Reading a Binder Surface on Spo0F: Which Side Chains Does This Site Accept?

How does a small protein hold on to a surface that is greasy in the middle and charged at the edges? That is the problem posed by this face of sporulation initiation phosphotransferase F (Spo0F) from Burkholderiaceae, a response-regulator protein that passes on a phosphate group in bacterial signaling. The target's I101, L103, F114, I115 and M118 offer a hydrophobic patch. Around it lie the acids D100 and D110, the polar Q111 and Q120, the large aromatic W85, and stretches of exposed backbone that can form hydrogen bonds.

Target sequence: MTKRVLIADDDDDALSCLANLLTGLGHQVAQASSGVQALDVARQFAPEVVILDLGMSPMDGLSAARALRALPEGPAMLLVALTGWGQPQHHAMTQEAGFDIHLVKPVSIDQLGFILSMTQP

The binder is a 65-residue minibinder that meets this site with two helices. From helix 1, L18 and F25 reach F114, and R19 forms a salt bridge with D110. From helix 2, W40, M44, F47, F48 and M52 cover much of the hydrophobic patch, while R37 and K45 work at its rim.

Starting binder sequence: MSEREELEERMRKLRERLRNGGREFEARSRYSGPEERREWRRDMKEFFHEYMDEMEELEEELREL

Backbone model:
């Protein structure tokens, strides 16, 4: 089932790679390079799933999550935090900011498939 | 079967359980009531967190070999 997925990462190569993977799985993907841009894109794209890479800036990602939750559609969004292996996981901070799921890179197709099934059509 | 091979087998089976669970939860996503949707999403999150915890434990055991 096709989902609207917004991904945010300041690493263009990582962003393109994840976007290609999700598009190949049959989803609509919007991209952003910052938390601020992610919020702007979300207002128009109305994503069902938002994946924010906290490696770009943890405070930017946490602030973006709070802002996304404040949107009218925000409570229904599935917010996913993505961090690098060996980085602090920030579970308490991501939970307080409104993230539903916290993933550590590298992200597998199996994990993405399961996460995308958490949204309702 | 060596200890490494046994751990790798358990990890493969755990990934298979994630795929099967995802399909099962997706099939149930058509429930209509708001309370049923909240419980469904909660159950999915708990299932996924259990998967991540189990996988982390297996990966740690594998590193110790």
């Amino acid at each position: 089932m096709t989902k609207r997925v917004l991904i945010a990462d300041d690493d263009d190569d990582a962003l393109s790679c994840l976007a290609n993977l999700l598009t190949g799985l049959g989803h609509q993907v919007a991209q952003a390079s910052s938390g601020v841009q992610a919020l702007d894109v979300a207002r128009q794209f109305a994503p069902e799933v938002v994946i924010l890479d906290l490696g770009m800036s943890p405070m930017d990602g946490l602030s973006a999550a709070r802002a996304l939750r404040a949107l009218p559609e925000g409570p229904a969004m599935l917010l996913v935090a993505l961090t690098g292996w060996g980085q602090p996981q920030h579970h308490a901070m991501t939970q307080e900011a409104g993230f539903d799921i916290h993933l550590v890179k590298p992200v597998s197709i199996d994990q993405l498939g399961f996460i995308l099934s958490m949204t309702q059509p | 079967m060596s200890e490494r091979e046994e751990l790798e087998e358990r990890m493969r089976k755990l990934r298979e359980r994630l795929r099967n669970g995802g399909r099962e939860f997706e099939a149930r996503s058509r429930y209509s009531g708001p309370e049923e949707r909240r419980e469904w999403r909660r159950d999915m999150k708990e299932f996924f967190h259990e998967y991540m915890d189990e996988m982390e434990e297996l990966e740690e055991e594998l590193r110790e070999l």

The structures and the rankings below are all a model's computed predictions; nobody has measured them. Each variant is compared with the best design so far, which at first is the starting design.

What happens with the mutations G to Y at position 22 and F to W at position 48? Binder G22, on helix 1, only grazes the target's F114 and S117. Binder F48, on helix 2, sits against I101, L103, Q111, F114, I115 and M118.

This variant ranks lower, and the best design so far stays as it was. The model cannot place either new side chain with confidence, so there are no new contacts to interpret. Both additions are bulky, and one or both may fit poorly, but the pair doesn't show which matters.

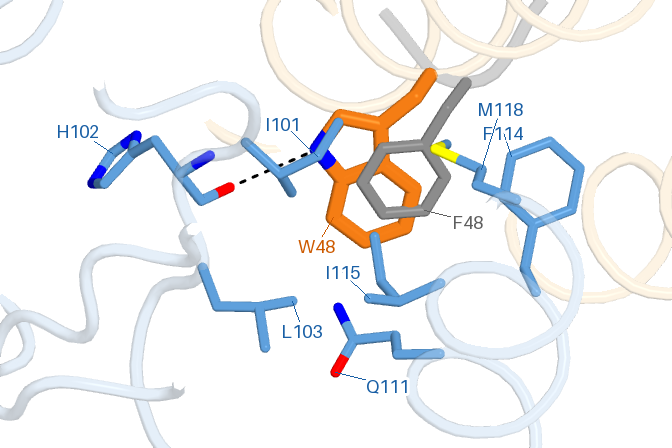
The F48W mutation in close-up, with the old side chain in gray, the new one in orange, and the target's I101, H102, L103, Q111, F114, I115 and M118 in blue. The close-ups each come from a single predicted structure, whose polar contacts are dashed; some don't hold up in repeat predictions, and the text doesn't count them.

Next, what do K to I at position 45 and E to A at position 50 do? Both residues are on helix 2. K45 lies against the target's D100 and forms a salt bridge with it, while E50 has no lasting contact with the target.

The pair is predicted to be beneficial, and the variant becomes the best design so far. I45 gives up the salt bridge but still touches D100 and now reaches M118. A likely reason is that a hydrophobic side chain suits M118 better than a charged one does. A50 touches nothing on the target, though its share of the gain is untested.

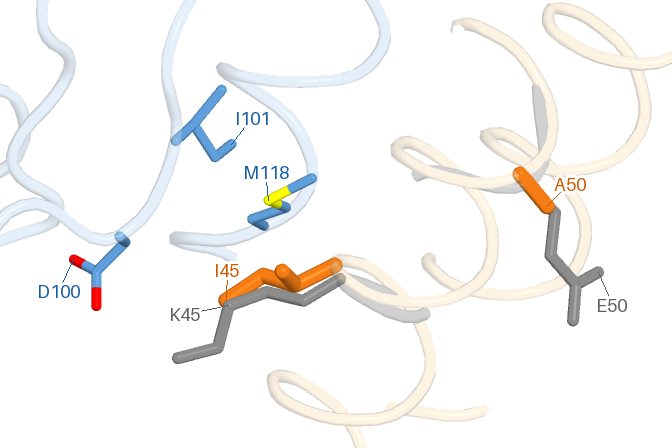
K45I and E50A in close-up, with the target's D100, I101 and M118.

Now take E to R at position 60, near the end of helix 2. E60 makes no steady contact with the target. Does reversing its charge matter?

It is predicted to be neutral, and the best design so far is kept. R60 finds no steady partner either, which fits a residue that is out of reach of the target in this model.

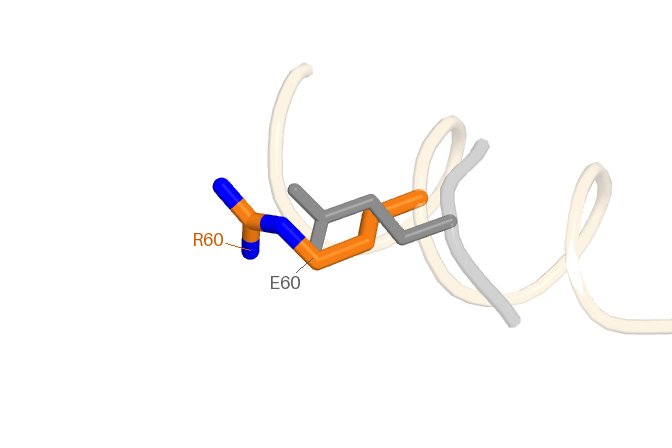
E60R in close-up, where no target residue is close enough to be drawn.

What if E becomes G at position 26 and F becomes A at position 48? E26, on helix 1, just brushes the target's S117. F48 still has its six neighbors: I101, L103, Q111, F114, I115 and M118.

This variant ranks far lower and is not carried forward. Neither new residue has a trustworthy position in the model. Alanine is much smaller than phenylalanine and would leave most of that hydrophobic contact unfilled, which probably contributes, though E26G could also play a part.

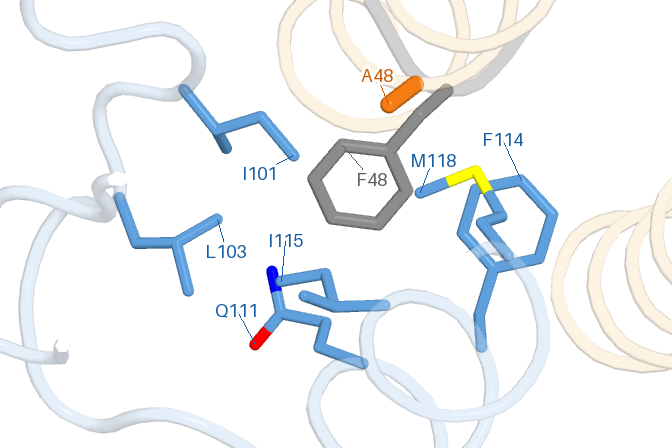
F48A in close-up, with the target's I101, L103, Q111, F114, I115 and M118.

How does E to V at position 56 fare? This helix 2 residue has no steady contact with the target.

The mutation is expected to help, and the variant is the new best design so far. V56 makes a slight contact with the target's V104. Nearby, M52 also reaches V104, L18 adds Q111, and the side chain of H49 hydrogen-bonds to the backbone of H102, while M44 loses S117. The likely reason is that an uncharged, hydrophobic residue is more at home beside V104 than an acid is.

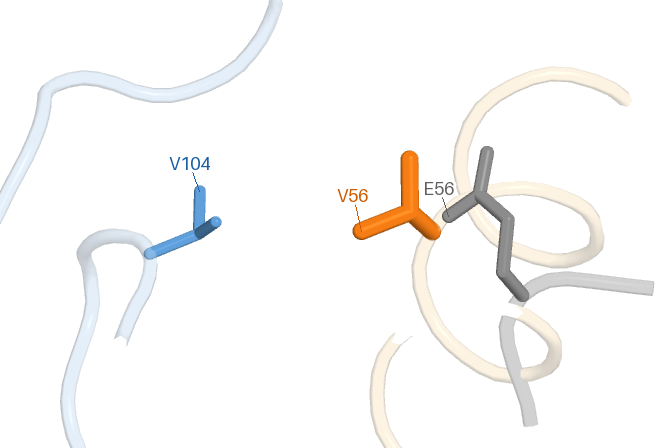
E56V in close-up, with the target's V104.

Does Y to R at position 31 change anything? Y31 is on helix 1 and has no steady contact with the target.

It ranks worse, so the best design so far stands. R31 doesn't touch the target either, and M44 even regains S117. The contacts don't explain this result.

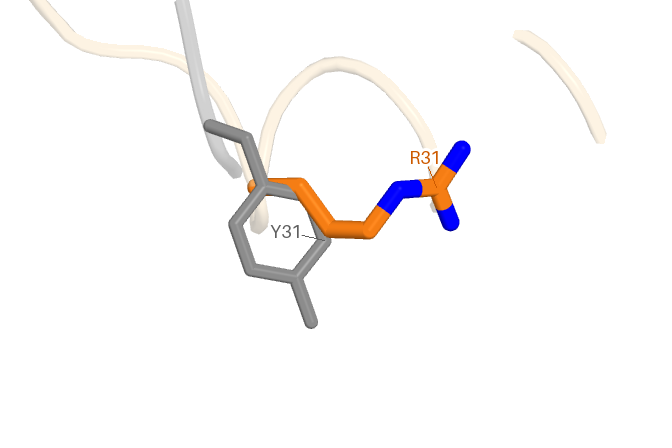
Y31R in close-up, where no target residue is close enough to be drawn.

Consider R to L at position 37, at the rim of the site. The side chain of R37, on helix 2, hydrogen-bonds to the backbone of the target's Q120 and P121 and also rests against P121. Can leucine take its place?

The mutation is predicted to be deleterious, and R37 stays. L37 has only a faint contact with Q120. A leucine side chain cannot form hydrogen bonds, so the loss of those to the backbone probably accounts for the drop.

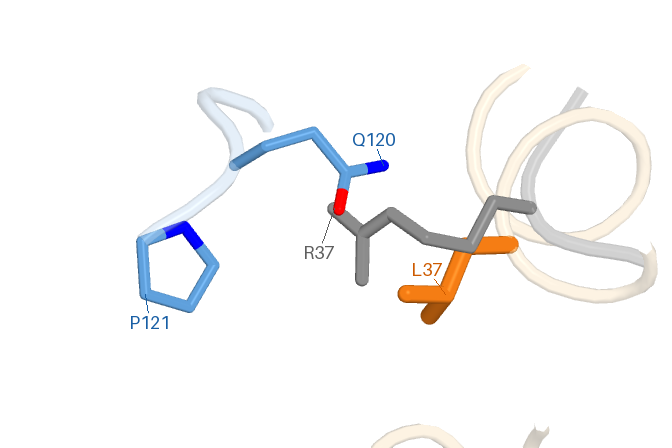
R37L in close-up, with the target's Q120 and P121.

What follows from L to V at position 18 together with F to Y at position 48? L18, on helix 1, lies against the target's D110, Q111 and F114. F48 covers the same six residues as before.

The double variant ranks far worse and is dropped. The model gives no reliable position for V18 or Y48. Valine is smaller than leucine, and tyrosine brings a polar hydroxyl to a hydrophobic patch. Either could hurt, and this pair cannot separate them.

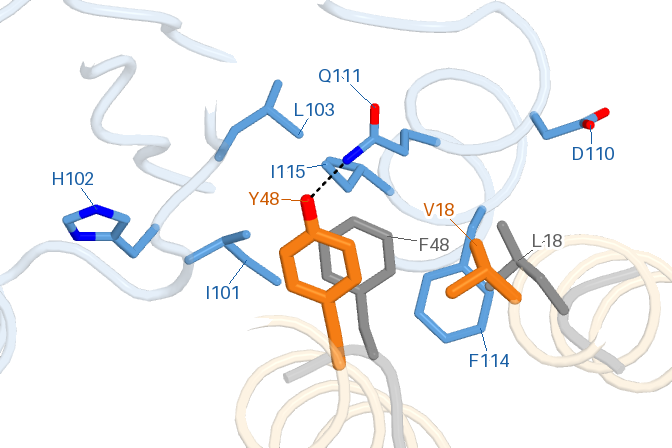
L18V and F48Y in close-up, with the target's I101, H102, L103, D110, Q111, F114 and I115.

Position 22 comes up again, this time as G to Q. In the best design so far, G22 has just a light contact with the target's F114. What might a longer, polar side chain do there?

This variant ranks better and becomes the best design so far. The side chain of Q22 hydrogen-bonds to the backbone of G113 and lies along F114, and V56 gains contact with W85. Glutamine probably helps because it is long enough to reach the target and polar enough to hydrogen-bond, neither of which glycine's side chain can offer.

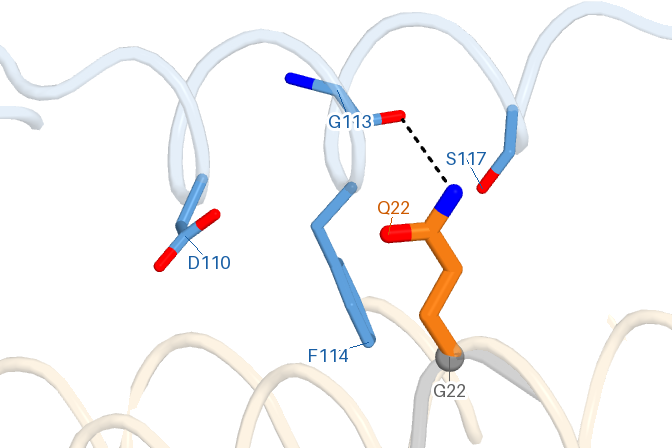
G22Q in close-up, with the target's D110, G113, F114 and S117.

What do V to R at position 56 and E to K at position 59 do together? Both helix 2 residues now lie against the target's W85.

The pair is expected to hurt, and the best design so far remains. Neither R56 nor K59 keeps a steady contact with the target. E60 also loses W85, M52 loses V104 and L18 loses Q111, while Q22 gains S117. The lost contacts around W85 are a plausible reason, but the two mutations are not separated here.

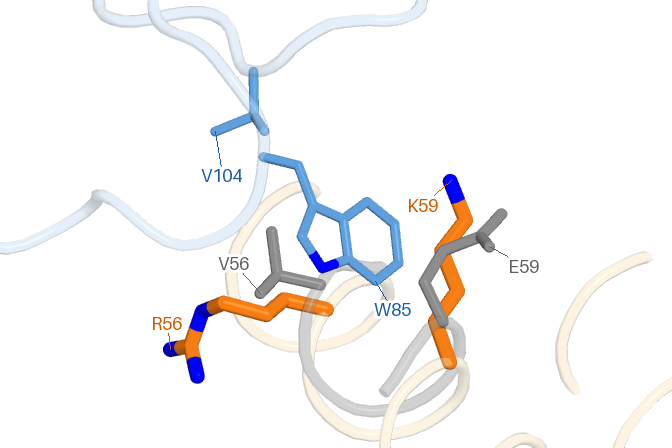
V56R and E59K in close-up, with the target's W85 and V104.

Could a flexible hydrophobic side chain stand in for F48? This variant has F to M at position 48 and M to Q at position 55. F48 still touches I101, L103, Q111, F114, I115 and M118, while M55, also on helix 2, only skims Q111.

It ranks far lower, and the best design so far is unchanged. M48 keeps L103, Q111 and F114 but loses I101, I115 and M118. Q55 gains a hydrogen bond to Q111, and V56 trades W85 for V104. The new hydrogen bond evidently doesn't make up the difference. The contacts lost at 48 are the likelier cause, though M55Q is not ruled out.

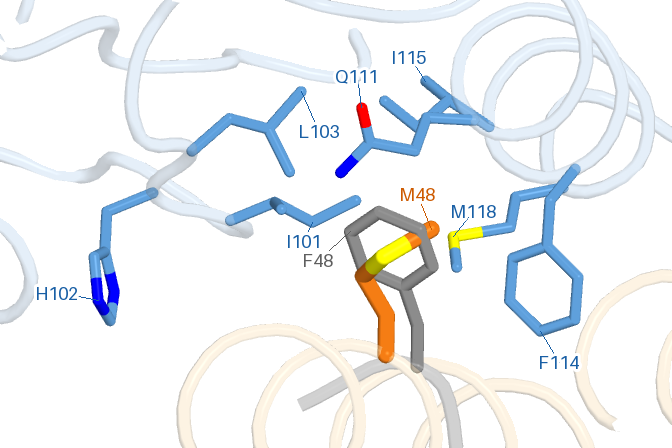
F48M in close-up, with the target's I101, H102, L103, Q111, F114, I115 and M118.

Now H to N at position 49 is combined with E to R at position 60. The side chain of H49 hydrogen-bonds to the backbone of the target's H102 and the residue rests on I101. E60 now lies against W85. What does the pair do?

It is predicted to be beneficial, and both mutations are carried forward. N49 keeps I101 and hydrogen-bonds to the backbone of both D100 and H102. R60 stays on W85, R41 gains a hydrogen bond to the backbone of A76, and I45 touches L78 and D100. The extra hydrogen bond makes H49N the likelier source of the gain, especially as E60R alone was neutral earlier, but that test was made in a different background.

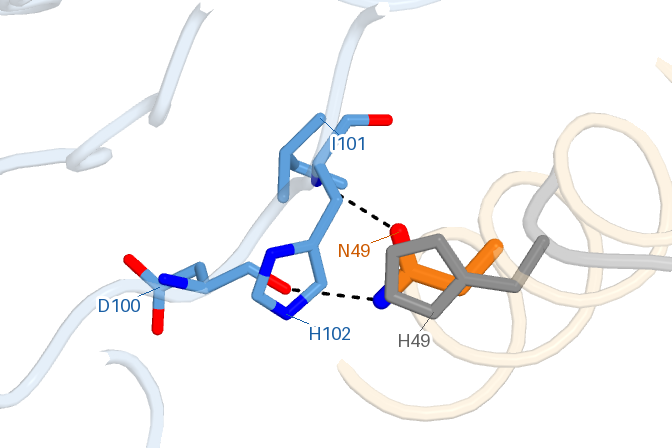
H49N in close-up, with the target's D100, I101 and H102.

F to Y at position 48 now appears by itself. F48 has the same six target neighbors. How much does one added hydroxyl matter?

A great deal, it seems: the variant ranks far worse and is set aside. Y48 keeps five of the six neighbors, losing L103, and gains a hydrogen bond to Q111. M52 also loses L103, and W40 loses Q120. Placing a polar group in a mostly hydrophobic patch probably costs more than the hydrogen bond returns.

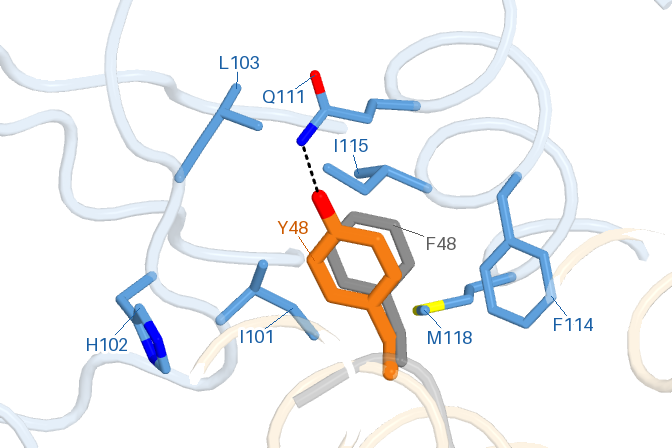
F48Y in close-up, with the target's I101, H102, L103, Q111, F114, I115 and M118.

What about L to A at position 14? This helix 1 residue has no steady contact with the target.

It ranks about level with the best design so far, which is kept. A14 touches nothing on the target either. A few contacts shift elsewhere: R41 adds a hydrogen bond to the backbone of M77, and M52 exchanges V104 for Q111. With no direct role at the interface, position 14 has little obvious way to affect binding.

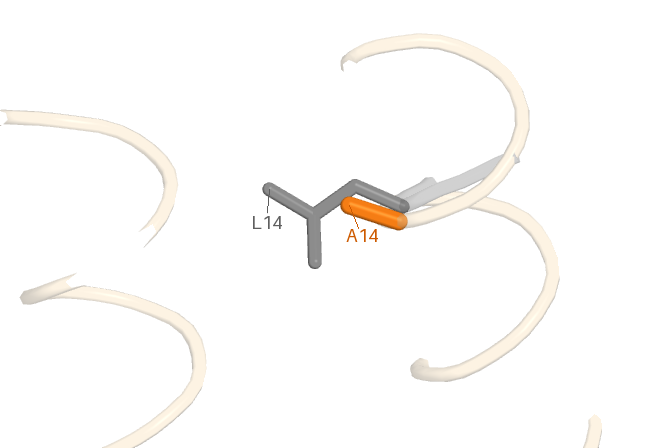
L14A in close-up, where no target residue is close enough to be drawn.

Does E to R at position 59 make a difference? E59 lies against the target's W85.

It is predicted to be neutral and is not adopted. R59 stays on W85, reaches P106, and hydrogen-bonds through its side chain to the backbone of K105 and P106. Y51 and M52 also pick up Q111. Against that, V56 loses W85 and W40 loses Q120, and these losses may offset the gains.

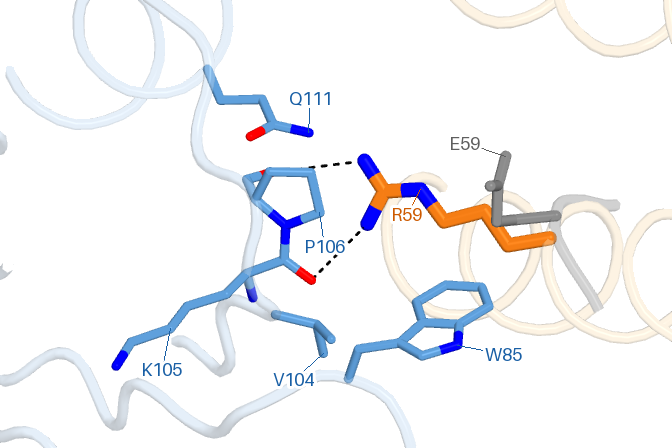
E59R in close-up, with the target's W85, V104, K105, P106 and Q111.

How about I to L at position 45? I45 touches the target's L78, D100, I101 and M118, and leucine has the same atoms in a different arrangement.

The mutation is predicted to be deleterious, so isoleucine stays. L45 keeps D100, I101 and M118 but loses L78. R41 loses its hydrogen bond to A76, M44 loses S117 and N49 loses I101, while M52 gains Q111. Since size and hydrophobicity are nearly the same, side-chain shape is the likely difference.

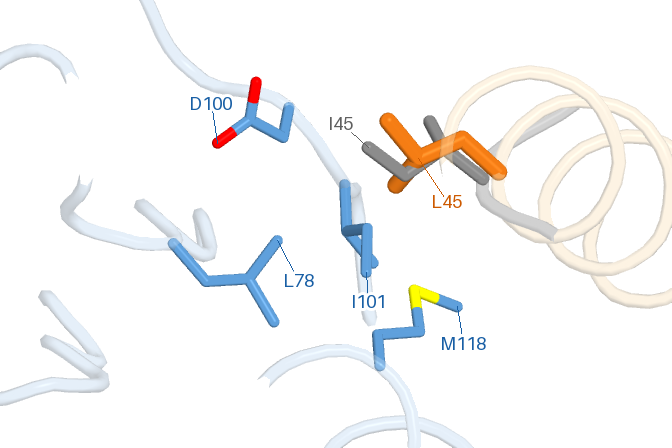
I45L in close-up, with the target's L78, D100, I101 and M118.

And E to S at position 59? E59 still rests on W85.

This variant is predicted to be neutral, and the best design so far stands. S59 also touches W85. Serine is small and uncharged, so neither the length nor the charge of glutamate seems essential here.

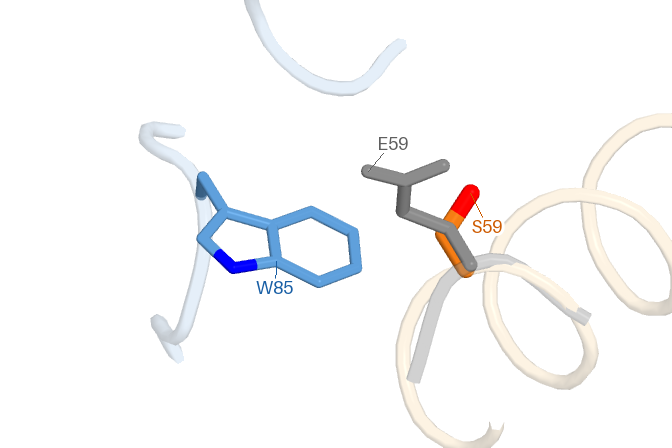
E59S in close-up, with the target's W85.

The overall best is therefore the variant that brought in H49N and E60R, which also carries G22Q, K45I, E50A and E56V. It is predicted to rank far better than the starting design.

Final binder sequence: MSEREELEERMRKLRERLRNGQREFEARSRYSGPEERREWRRDMIEFFNAYMDEMVELERELREL

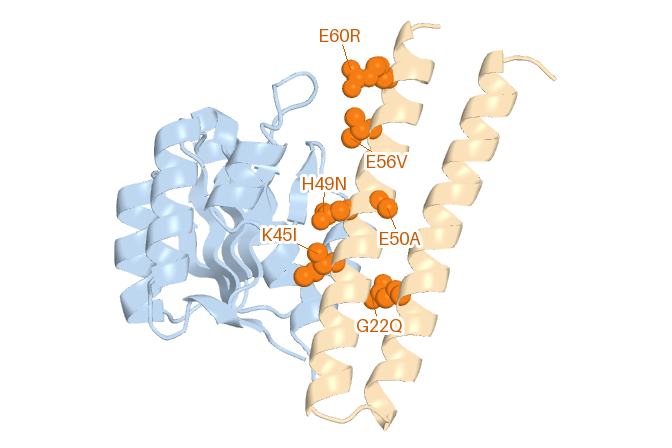
The whole final complex, with the target in pale blue, the binder in pale orange, and the side chains that differ from the start as orange spheres.

What, then, does this target want from a binder? The predictions favor a phenylalanine at position 48 above all. Tyrosine alone ranks far lower, and the variants containing tryptophan, alanine or methionine there also fall, although each of those carried a second mutation. The hydrophobic patch around I101, L103, F114, I115 and M118 seems to call for an aromatic side chain without added polarity or extra bulk.

Position 45 favors isoleucine, which ranks above leucine and, in a variant that also held E50A, above lysine. Position 56 favors valine near V104 and W85. Charge looks unwelcome there: glutamate ranks lower, and so does arginine, though that was tested only alongside E59K.

Where the target exposes backbone, side chains that can hydrogen-bond are favored: glutamine at 22 facing G113, arginine at 37 facing Q120 and P121, and probably asparagine at 49 facing D100 and H102. Leucine at 37 is best avoided. L18 and R19 meet D110 in the final model, but R19 was never varied and L18 changed only together with F48, so their importance remains open.

Positions 14 and 59 tolerate the single changes tried, and so did 60 in an early background. Position 31 is a caution: arginine there is predicted to hurt without touching the target, so a residue away from the interface is not automatically free to change.